# Tuning a minibinder against a Hymenobacter response regulator receiver domain

The target is a response regulator receiver domain-containing protein from Hymenobacter: MLTQQILIVTHAPIIGEGLLQQLHRWGFQHIEVADSGPAALAAATRQPPDLVILTTTLPGPPDGLETARLLQRRGPTPLLLLQEPRHAPAQEPHLRPLTRYRCLPNPPSVEELRSGVLNSLLPTHPTRPAQA

The starting binder is a 90-residue miniprotein: MSMRARRKRRQGLRLVEKVAKRAKKKLESEKDKDMVQRLYEDAVYSLRNAQTEEEVEEAVRKFAGLVIVDNPALRPIVERTVREERRRNA

Backbone model:
């Protein structure tokens, strides 16, 4: 039974429902869905997330990328950004201020989501035990 | 940190080490073993920084849960190892 707090931020109900059900199948118990930037920020205040999964097409204000930046101003929460591949070049400069994020296609495959979630819940630098 | 919490931390460190060793013995791929090792290292870091019994228990639950998310076939080994350690510590 996993207790990590996951916040899903998307205005697309089908995407939000699919993510919620898949995370639940993997055993995550604490999942909240927000459908706007203001709702996401309010949710993060009530229950600081361990991971945010956010579609970059979230309309504003604040839009998806602005919402991501505002979330990270509050703490070093890892972001898993679901991005349309065709938007990646235009969005790349707006990602630079973010300190901890990974991008996945929108929608991701189950394996892409699994890998993204696992890597986001681990430290950004691999921990190296020099000795036991 | 209380003496009970220190005892639970020591027990947790033994548990995550045993799970990691058993999981890696079952896995053939170096990539899969590397992910288990990364999860183990995160668990050790969390356990060493834990201040309360609840933080210790959370670190162990996170490790066990994520090992299973990563590779569902490992569920029986993880659950058996947790069960054995609970009996040992009871």
């Amino acid at each position: 039974m996993l207790t990590q707090q996951i916040l899903i931020v998307t205005h697309a109900p089908i995407i939000g429902e699919g993510l919620l059900q898949q995370l639940h199948r993997w055993g995550f118990q604490h999942i909240e869905v927000a459908d706007s930037g203001p709702a996401a920020l309010a949710a993060a205040t009530r229950q600081p997330p361990d991971l945010v999964i956010l579609t970059t097409t979230l309309p504003g204000p604040p839009d998806g990328l602005e919402t991501a930046r505002l979330l990270q101003r509050r703490g070093p929460t890892p972001l898993l950004l679901l991005q349309e591949p065709r938007h990646a070049p235009a969005q790349e400069p707006h990602l630079r201020p973010l300190t901890r994020y990974r991008c996945l296609p929108n929608p991701p495959s189950v394996e892409e989501l699994r890998s993204g979630v696992l890597n986001s819940l681990l430290p950004t630098h691999p921990t190296r035990p020099a000795q036991a | 940190m209380s003496m009970r919490a220190r005892r639970k931390r020591r027990q947790g460190l033994r548990l995550v080490e045993k799970v990691a060793k058993r999981a890696k013995k079952k896995l053939e791929s170096e990539k899969d073993k590397d992910m288990v090792q990364r999860l183990y290292e995160d668990a050790v870091y969390s356990l060493r920084n834990a201040q309360t019994e609840e933080e210790v228990e959370e670190a162990v639950r996170k490790f066990a849960g994520l090992v299973i998310v990563d590779n569902p076939a490992l569920r029986p080994i993880v659950e058996r190892t947790v069960r054995e350690e609970r009996r040992r510590n009871a």

The site centres on the target's Leu118, Leu121 and Leu122, with Trp26 and Phe28 nearby and polar groups at Thr3, Gln4, Arg114 and Asn119. The binder meets it with its second and third helices. Every structure and every effect on binding described here comes from computation, not experiment. Each step mutates the template, meaning the best design so far, and is compared with it.

## Step 1: G65E

Q: How would binding to the target shift if the binder took on G65E?

A: It would probably weaken sharply. Gly65, in binder helix 3, only grazes target Leu2. Glutamate lies against target Met1 and Leu2 and hydrogen-bonds to their backbone, but the binder shifts, losing its bonds from Glu58 to target Gln4 and from Lys62 to the backbone of target Leu121. A side chain here seems to cost more than it adds.

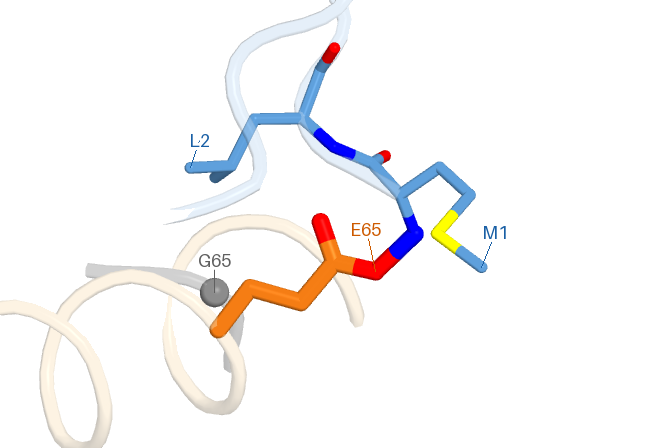
G65E beside target Met1 and Leu2, with the old side chain gray, the new one orange and target residues blue. Only one of the repeated predictions is pictured each time, with dashes for its possible hydrogen bonds; the description keeps to bonds found in a majority of the models.

## Step 2: L39K+E41A

Q: Consider L39K+E41A. Does it raise, lower, or preserve predicted binding?

A: It lowers it greatly. In binder helix 2, Leu39 rests on target Leu122 and Glu41 on target Thr127. The variant cannot be placed reliably. A charge against leucine is a plausible cause, though the mutations are not separated.

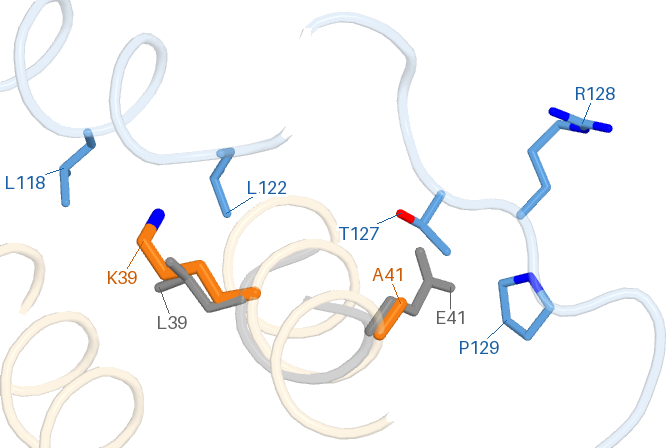
L39K+E41A laid onto the earlier pose, with target Leu118, Leu122, Thr127, Arg128 and Pro129.

## Step 3: K62I

Q: Can you tell me whether K62I damages the interface?

A: Yes, binding likely suffers badly. Lys62, in binder helix 3, lies along target Gln4 and hydrogen-bonds to the backbone of target Leu121. Isoleucine is shorter and its side chain cannot donate that bond, which may be why no dependable pose emerges.

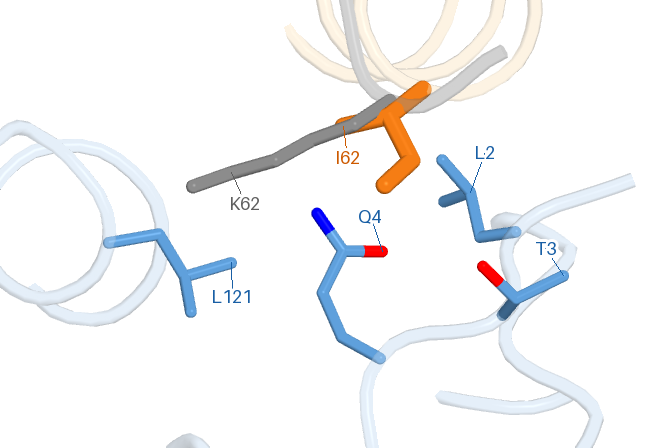
K62I with target Leu2, Thr3, Gln4 and Leu121.

## Step 4: R38L+E58R

Q: Is the predicted effect of R38L+E58R on affinity enhancing, neutral, or detrimental?

A: Strongly detrimental. In binder helix 2, leucine keeps Arg38's contact with target Leu122 but loses its hydrogen bond to target Asn119. In helix 3, Glu58 bonds to target Thr3 and Gln4, whereas arginine merely brushes Thr3. Either loss could be responsible.

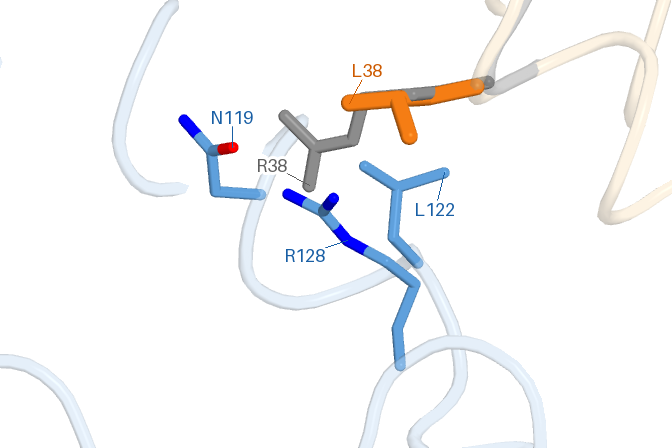
R38L with target Asn119, Leu122 and Arg128.

## Step 5: E41Q+V69Y

Q: How would binding shift with E41Q+V69Y?

A: It would likely become much weaker. Val69, in binder helix 3, nestles against target Trp26 and Leu118, its backbone bonded to target Arg114. The variant docks differently, with Tyr69 against another patch that includes target Ile15, Leu19 and Pro107, while binder Gln41 loses touch with target Thr127. The ring may be too large for valine's place, but it is not tested alone.

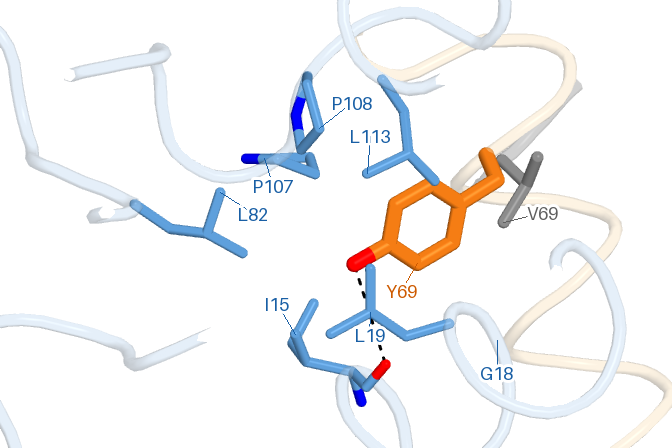
V69Y, with the old binder laid onto the new pose, among target Ile15, Gly18, Leu19, Leu82, Pro107, Pro108 and Leu113.

## Step 6: R48A

Q: Consider R48A. Does it raise, lower, or preserve binding?

A: It is predicted to lower it. Neither arginine nor alanine at this position in binder helix 2 touches the target consistently, so the contacts do not explain the decline.

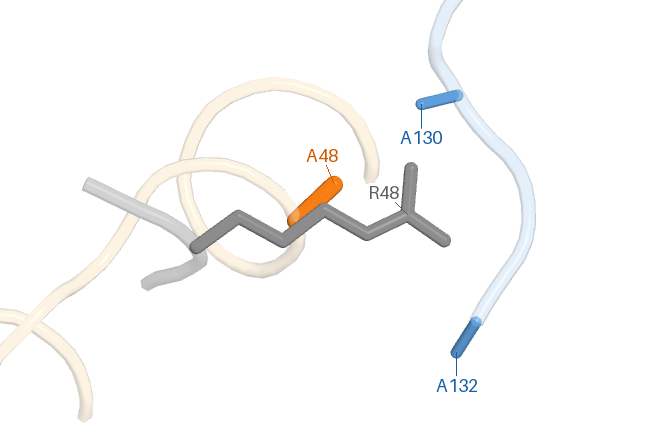
R48A with target Ala130 and Ala132.

## Step 7: R48Q

Q: Does R48Q damage the interface?

A: No, binding likely holds, and the template keeps Arg48. Glutamine makes no lasting target contact either. Taken with alanine, this suggests that a longer polar side chain suits the position and that the charge is dispensable.

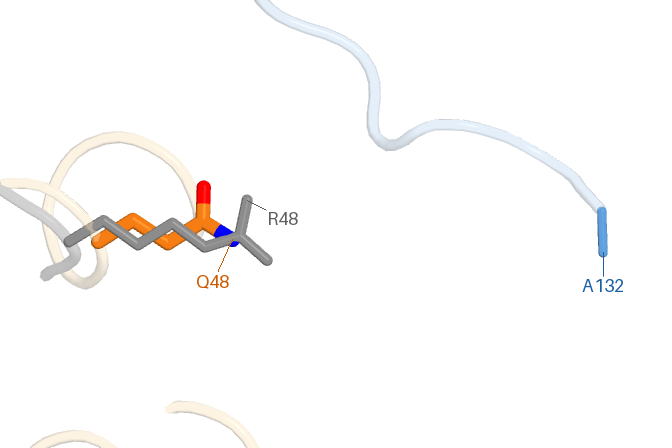
R48Q with target Ala132.

## Step 8: R38Y+K62W

Q: How would you classify R38Y+K62W: enhancing, neutral, or detrimental?

A: Highly detrimental to predicted affinity. Binder Arg38 and Lys62 reach target Asn119 and the backbone of target Leu121 with flexible, charged side chains. With bulky rings in both places, no credible complex is found. Lost bonds and crowding could each contribute.

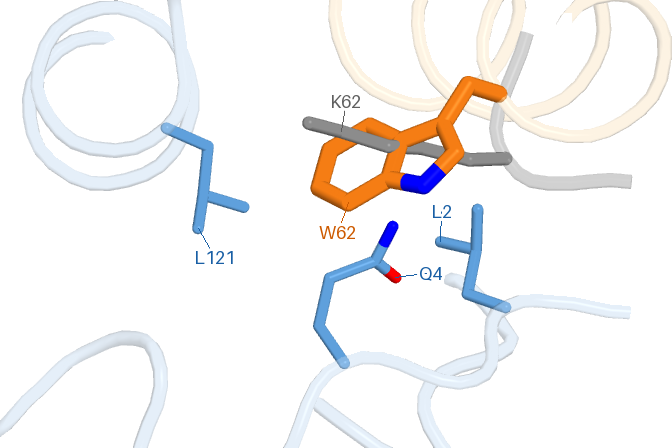
K62W with target Leu2, Gln4 and Leu121.

## Step 9: L39I

Q: How would binding shift if the binder took on L39I?

A: It would probably strengthen, and L39I joins the template. Isoleucine keeps the hydrophobic contact with target Leu122, and its branching may fit there better. The contacts give no clear reason, however: binder Glu58 loses its bond to target Gln4, and binder Leu66 parts from target Phe28 and Leu121.

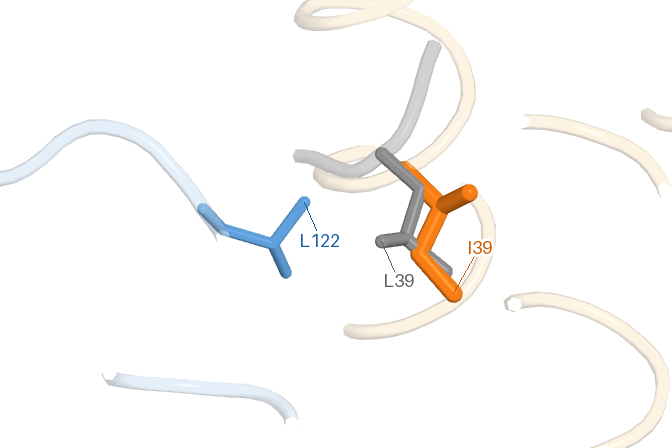
L39I with target Leu122.

## Step 10: A73G

Q: Consider A73G. Does it raise, lower, or preserve predicted binding?

A: It raises it, so the template now carries L39I+A73G. Position 73, in binder helix 4, has no persistent target contact before or after, yet binder Glu58 regains its bond to target Gln4. Glycine's backbone freedom may let the helices settle differently, an indirect effect at most.

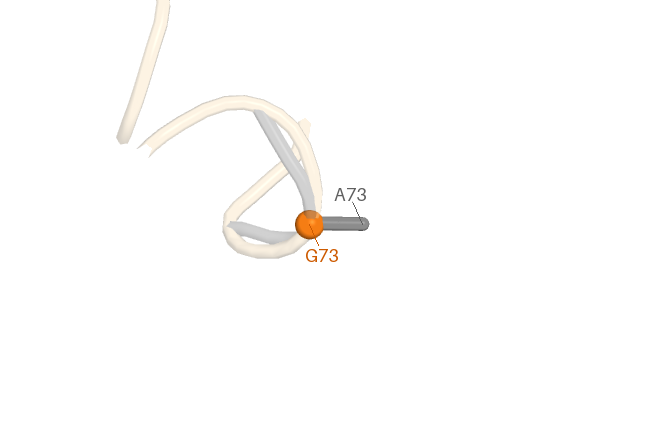
A73G, with no target residue close enough to be drawn.

## Step 11: M35A+D42I

Q: Would you say that M35A+D42I damages the interface?

A: Yes, binding likely suffers severely. In the template's helix 2, Met35 covers target Leu118 and Asp42 sits against target Leu122. The variant has no trustworthy pose. Alanine may leave a gap, or isoleucine may fit poorly despite its hydrophobic neighbour; the pair cannot tell us which.

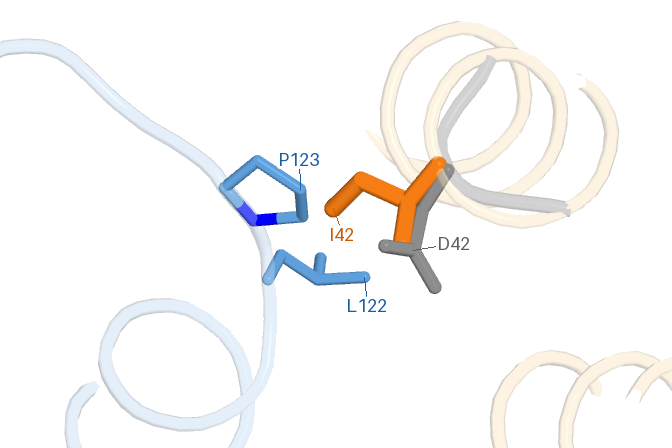
D42I laid onto the earlier pose, with target Leu122 and Pro123.

## Step 12: R38S+D70N

Q: Is R38S+D70N expected to be enhancing, neutral, or detrimental for affinity?

A: Very detrimental. Binder Ser38 loses arginine's bond to target Asn119 and only skims target Leu122 and Arg128. Asn70, in binder helix 3, stays against target Leu118 as aspartate does, while the bond from binder Glu58 to target Gln4 disappears. Serine's short reach is a likely factor, though it is not isolated.

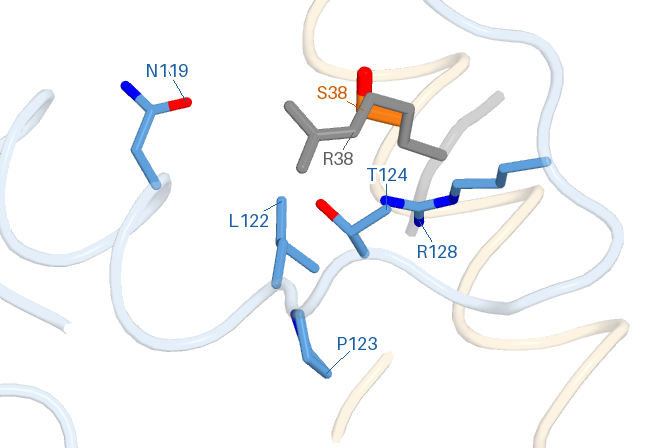
R38S with target Asn119, Leu122, Pro123, Thr124 and Arg128.

## Step 13: K62Q

Q: What would K62Q do to binding?

A: It would likely weaken it a great deal. Glutamine hydrogen-bonds to target Met1, Thr3 and Gln4, but gives up lysine's link to the backbone of target Leu121. Binder Leu66 also leaves target Leu118, and binder Glu58 releases target Gln4. New bonds at the target's N-terminus apparently cannot replace the original arrangement.

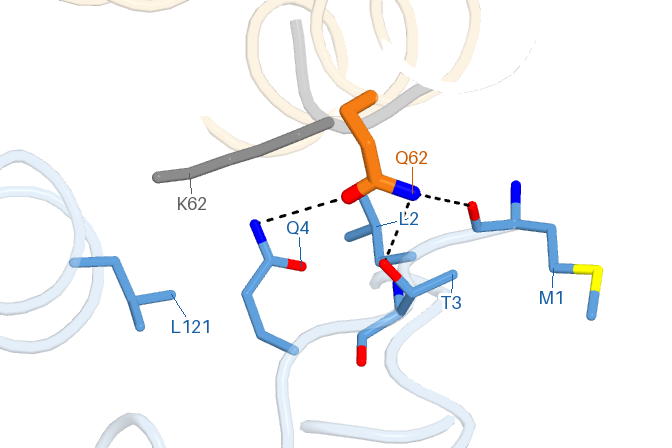
K62Q with target Met1, Leu2, Thr3, Gln4 and Leu121.

## Step 14: R61Q+K62Y

Q: Consider R61Q+K62Y. Does it raise, lower, or preserve binding?

A: It lowers predicted binding substantially. Position 61, in binder helix 3, only brushes the target's N-terminus as either residue. Tyr62 leans on target Leu2 and Gln4 without bonding to target Leu121, and binder Glu58 loses target Gln4. This resembles the other Lys62 replacements, although R61Q may contribute.

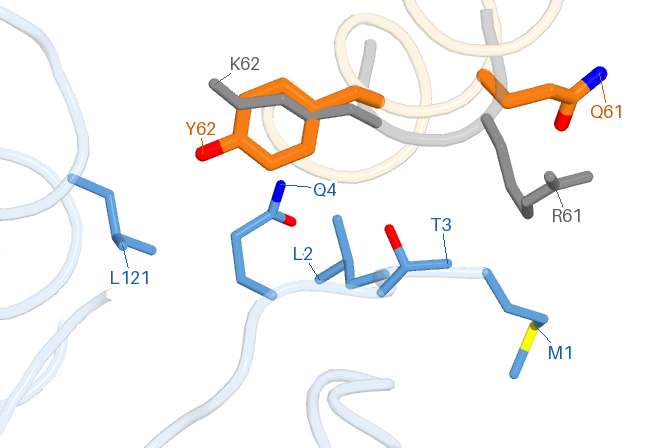
R61Q+K62Y with target Met1, Leu2, Thr3, Gln4 and Leu121.

## Step 15: D70V+P72E

Q: Can you tell me whether D70V+P72E damages the interface?

A: No, it likely benefits binding, and both mutations enter the template. Binder Asp70 lies against target Leu118, whereas valine only lightly touches it and target Arg114. In binder helix 4, Pro72 grazes Arg114, whereas glutamate settles against target Trp26. Removing a charge beside leucine and gaining contact with tryptophan could both help, and neither earns the credit alone.

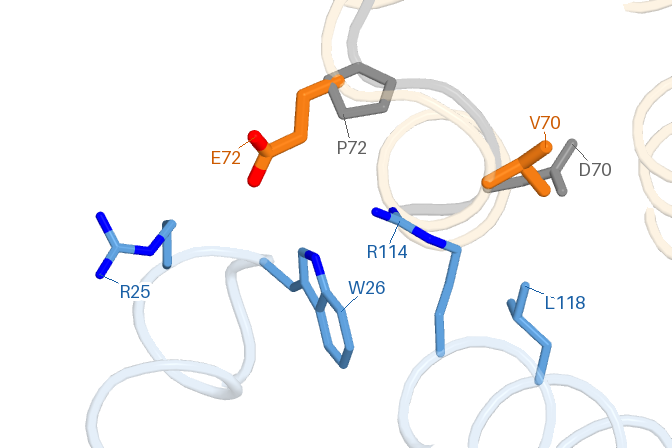
D70V+P72E with target Arg25, Trp26, Arg114 and Leu118.

## Step 16: R61W

Q: Classify the predicted effect of R61W: enhancing, neutral, or detrimental?

A: Markedly detrimental. Binder Arg61 skims target Met1, Leu2 and Thr3, and tryptophan just grazes Met1. Meanwhile binder Glu58 loses target Thr3 and Gln4, and binder Lys62 loses target Leu121. The large ring seems to unsettle its neighbours' hydrogen bonds.

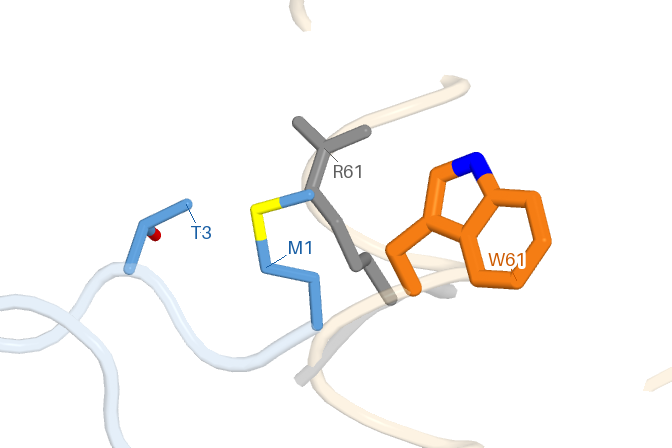
R61W with target Met1 and Thr3.

## Step 17: I39V

Q: How would binding shift with I39V?

A: It would probably not shift, and the template keeps Ile39. Valine still meets target Leu122. Binder Tyr45 gains contact with target Pro126, while binder Asp42 loses target Pro123. Either beta-branched hydrophobic residue appears to serve here.

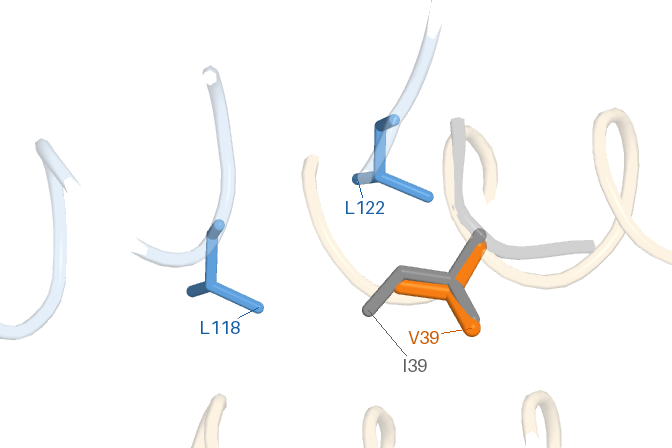
I39V with target Leu118 and Leu122.

## Step 18: G65N

Q: Consider G65N. Does it raise, lower, or preserve predicted binding?

A: It lowers it. Where glycine grazes target Leu2, asparagine makes only faint contact with target Trp26, Gly27 and Phe28. Binder Glu58 loses target Thr3 and Gln4, and binder Leu66 loses target Leu2. As with glutamate, the added side chain probably disturbs the close approach of helix 3.

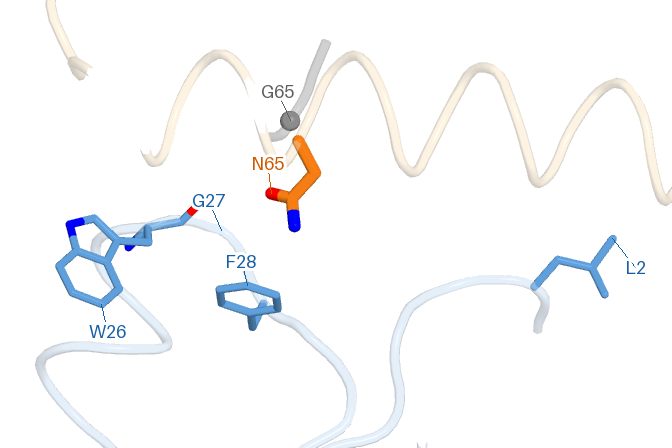
G65N with target Leu2, Trp26, Gly27 and Phe28.

## Step 19: K62M

Q: Does K62M damage the interface?

A: Yes, binding likely suffers heavily. Methionine resembles lysine in shape and still lies along target Gln4, but the bond to target Leu121 is gone, as is binder Glu58's bond to Gln4. This points to lysine's charged tip as the important feature.

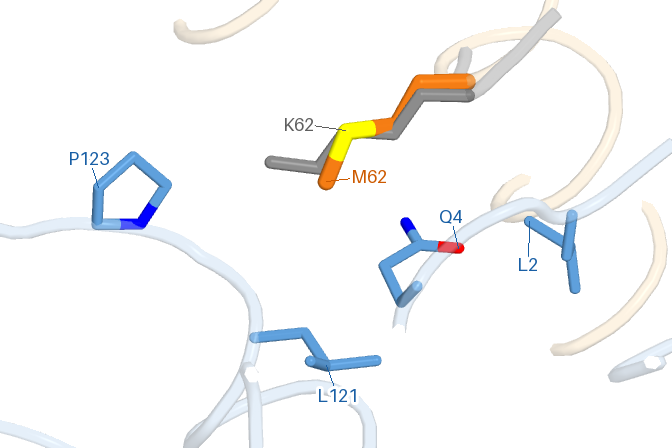
K62M with target Leu2, Gln4, Leu121 and Pro123.

## The final design

The best design carries L39I+D70V+P72E+A73G. It is predicted to bind far better than the start, with a confidently modelled interface.

Its sequence is: MSMRARRKRRQGLRLVEKVAKRAKKKLESEKDKDMVQRIYEDAVYSLRNAQTEEEVEEAVRKFAGLVIVVNEGLRPIVERTVREERRRNA

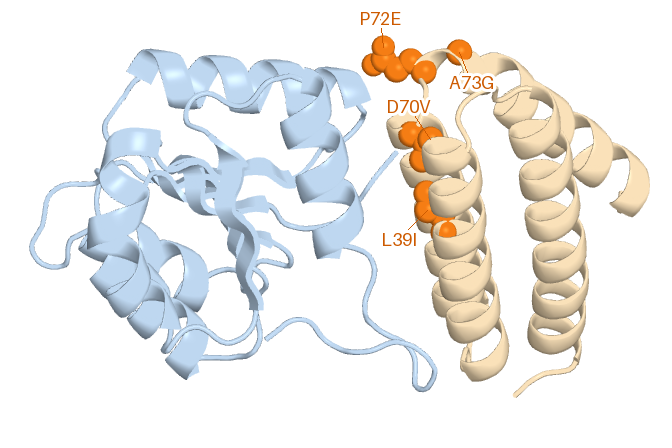
The final complex, with the target pale blue, the binder pale orange and the side chains that differ from the start as orange spheres.

## What this target wants

The predictions favor hydrophobic cover for the target's leucines. Binder Met35 meets target Leu118, isoleucine or valine at binder position 39 meets target Leu122, and binder Leu66 spans target Leu2, Leu118 and Leu122. Compact binder Val69 fits against target Trp26, Phe28 and Leu118, with its backbone bonded to target Arg114.

Around this core they favor specific polar links, above all from binder Lys62 to the backbone of target Leu121, since no replacement tried is tolerated. Binder Arg38 bonds to target Asn119 and binder Glu58 to target Thr3 and Gln4, though both are only mutated in pairs. At the rim, binder Asp42 rests on target Leu122 and Pro123, and binder Tyr45 on target His125. Gly73 is favored in the binder, as are Val70 and Glu72 together, with Glu72 against target Trp26.

In the binder, the predictions argue against a side chain at position 65, tryptophan at 61 and alanine at 48, and, less conclusively, against lysine at 39 or tyrosine at 69. New contacts with the target's N-terminus appear to be a poor trade when they cost the bond to target Leu121.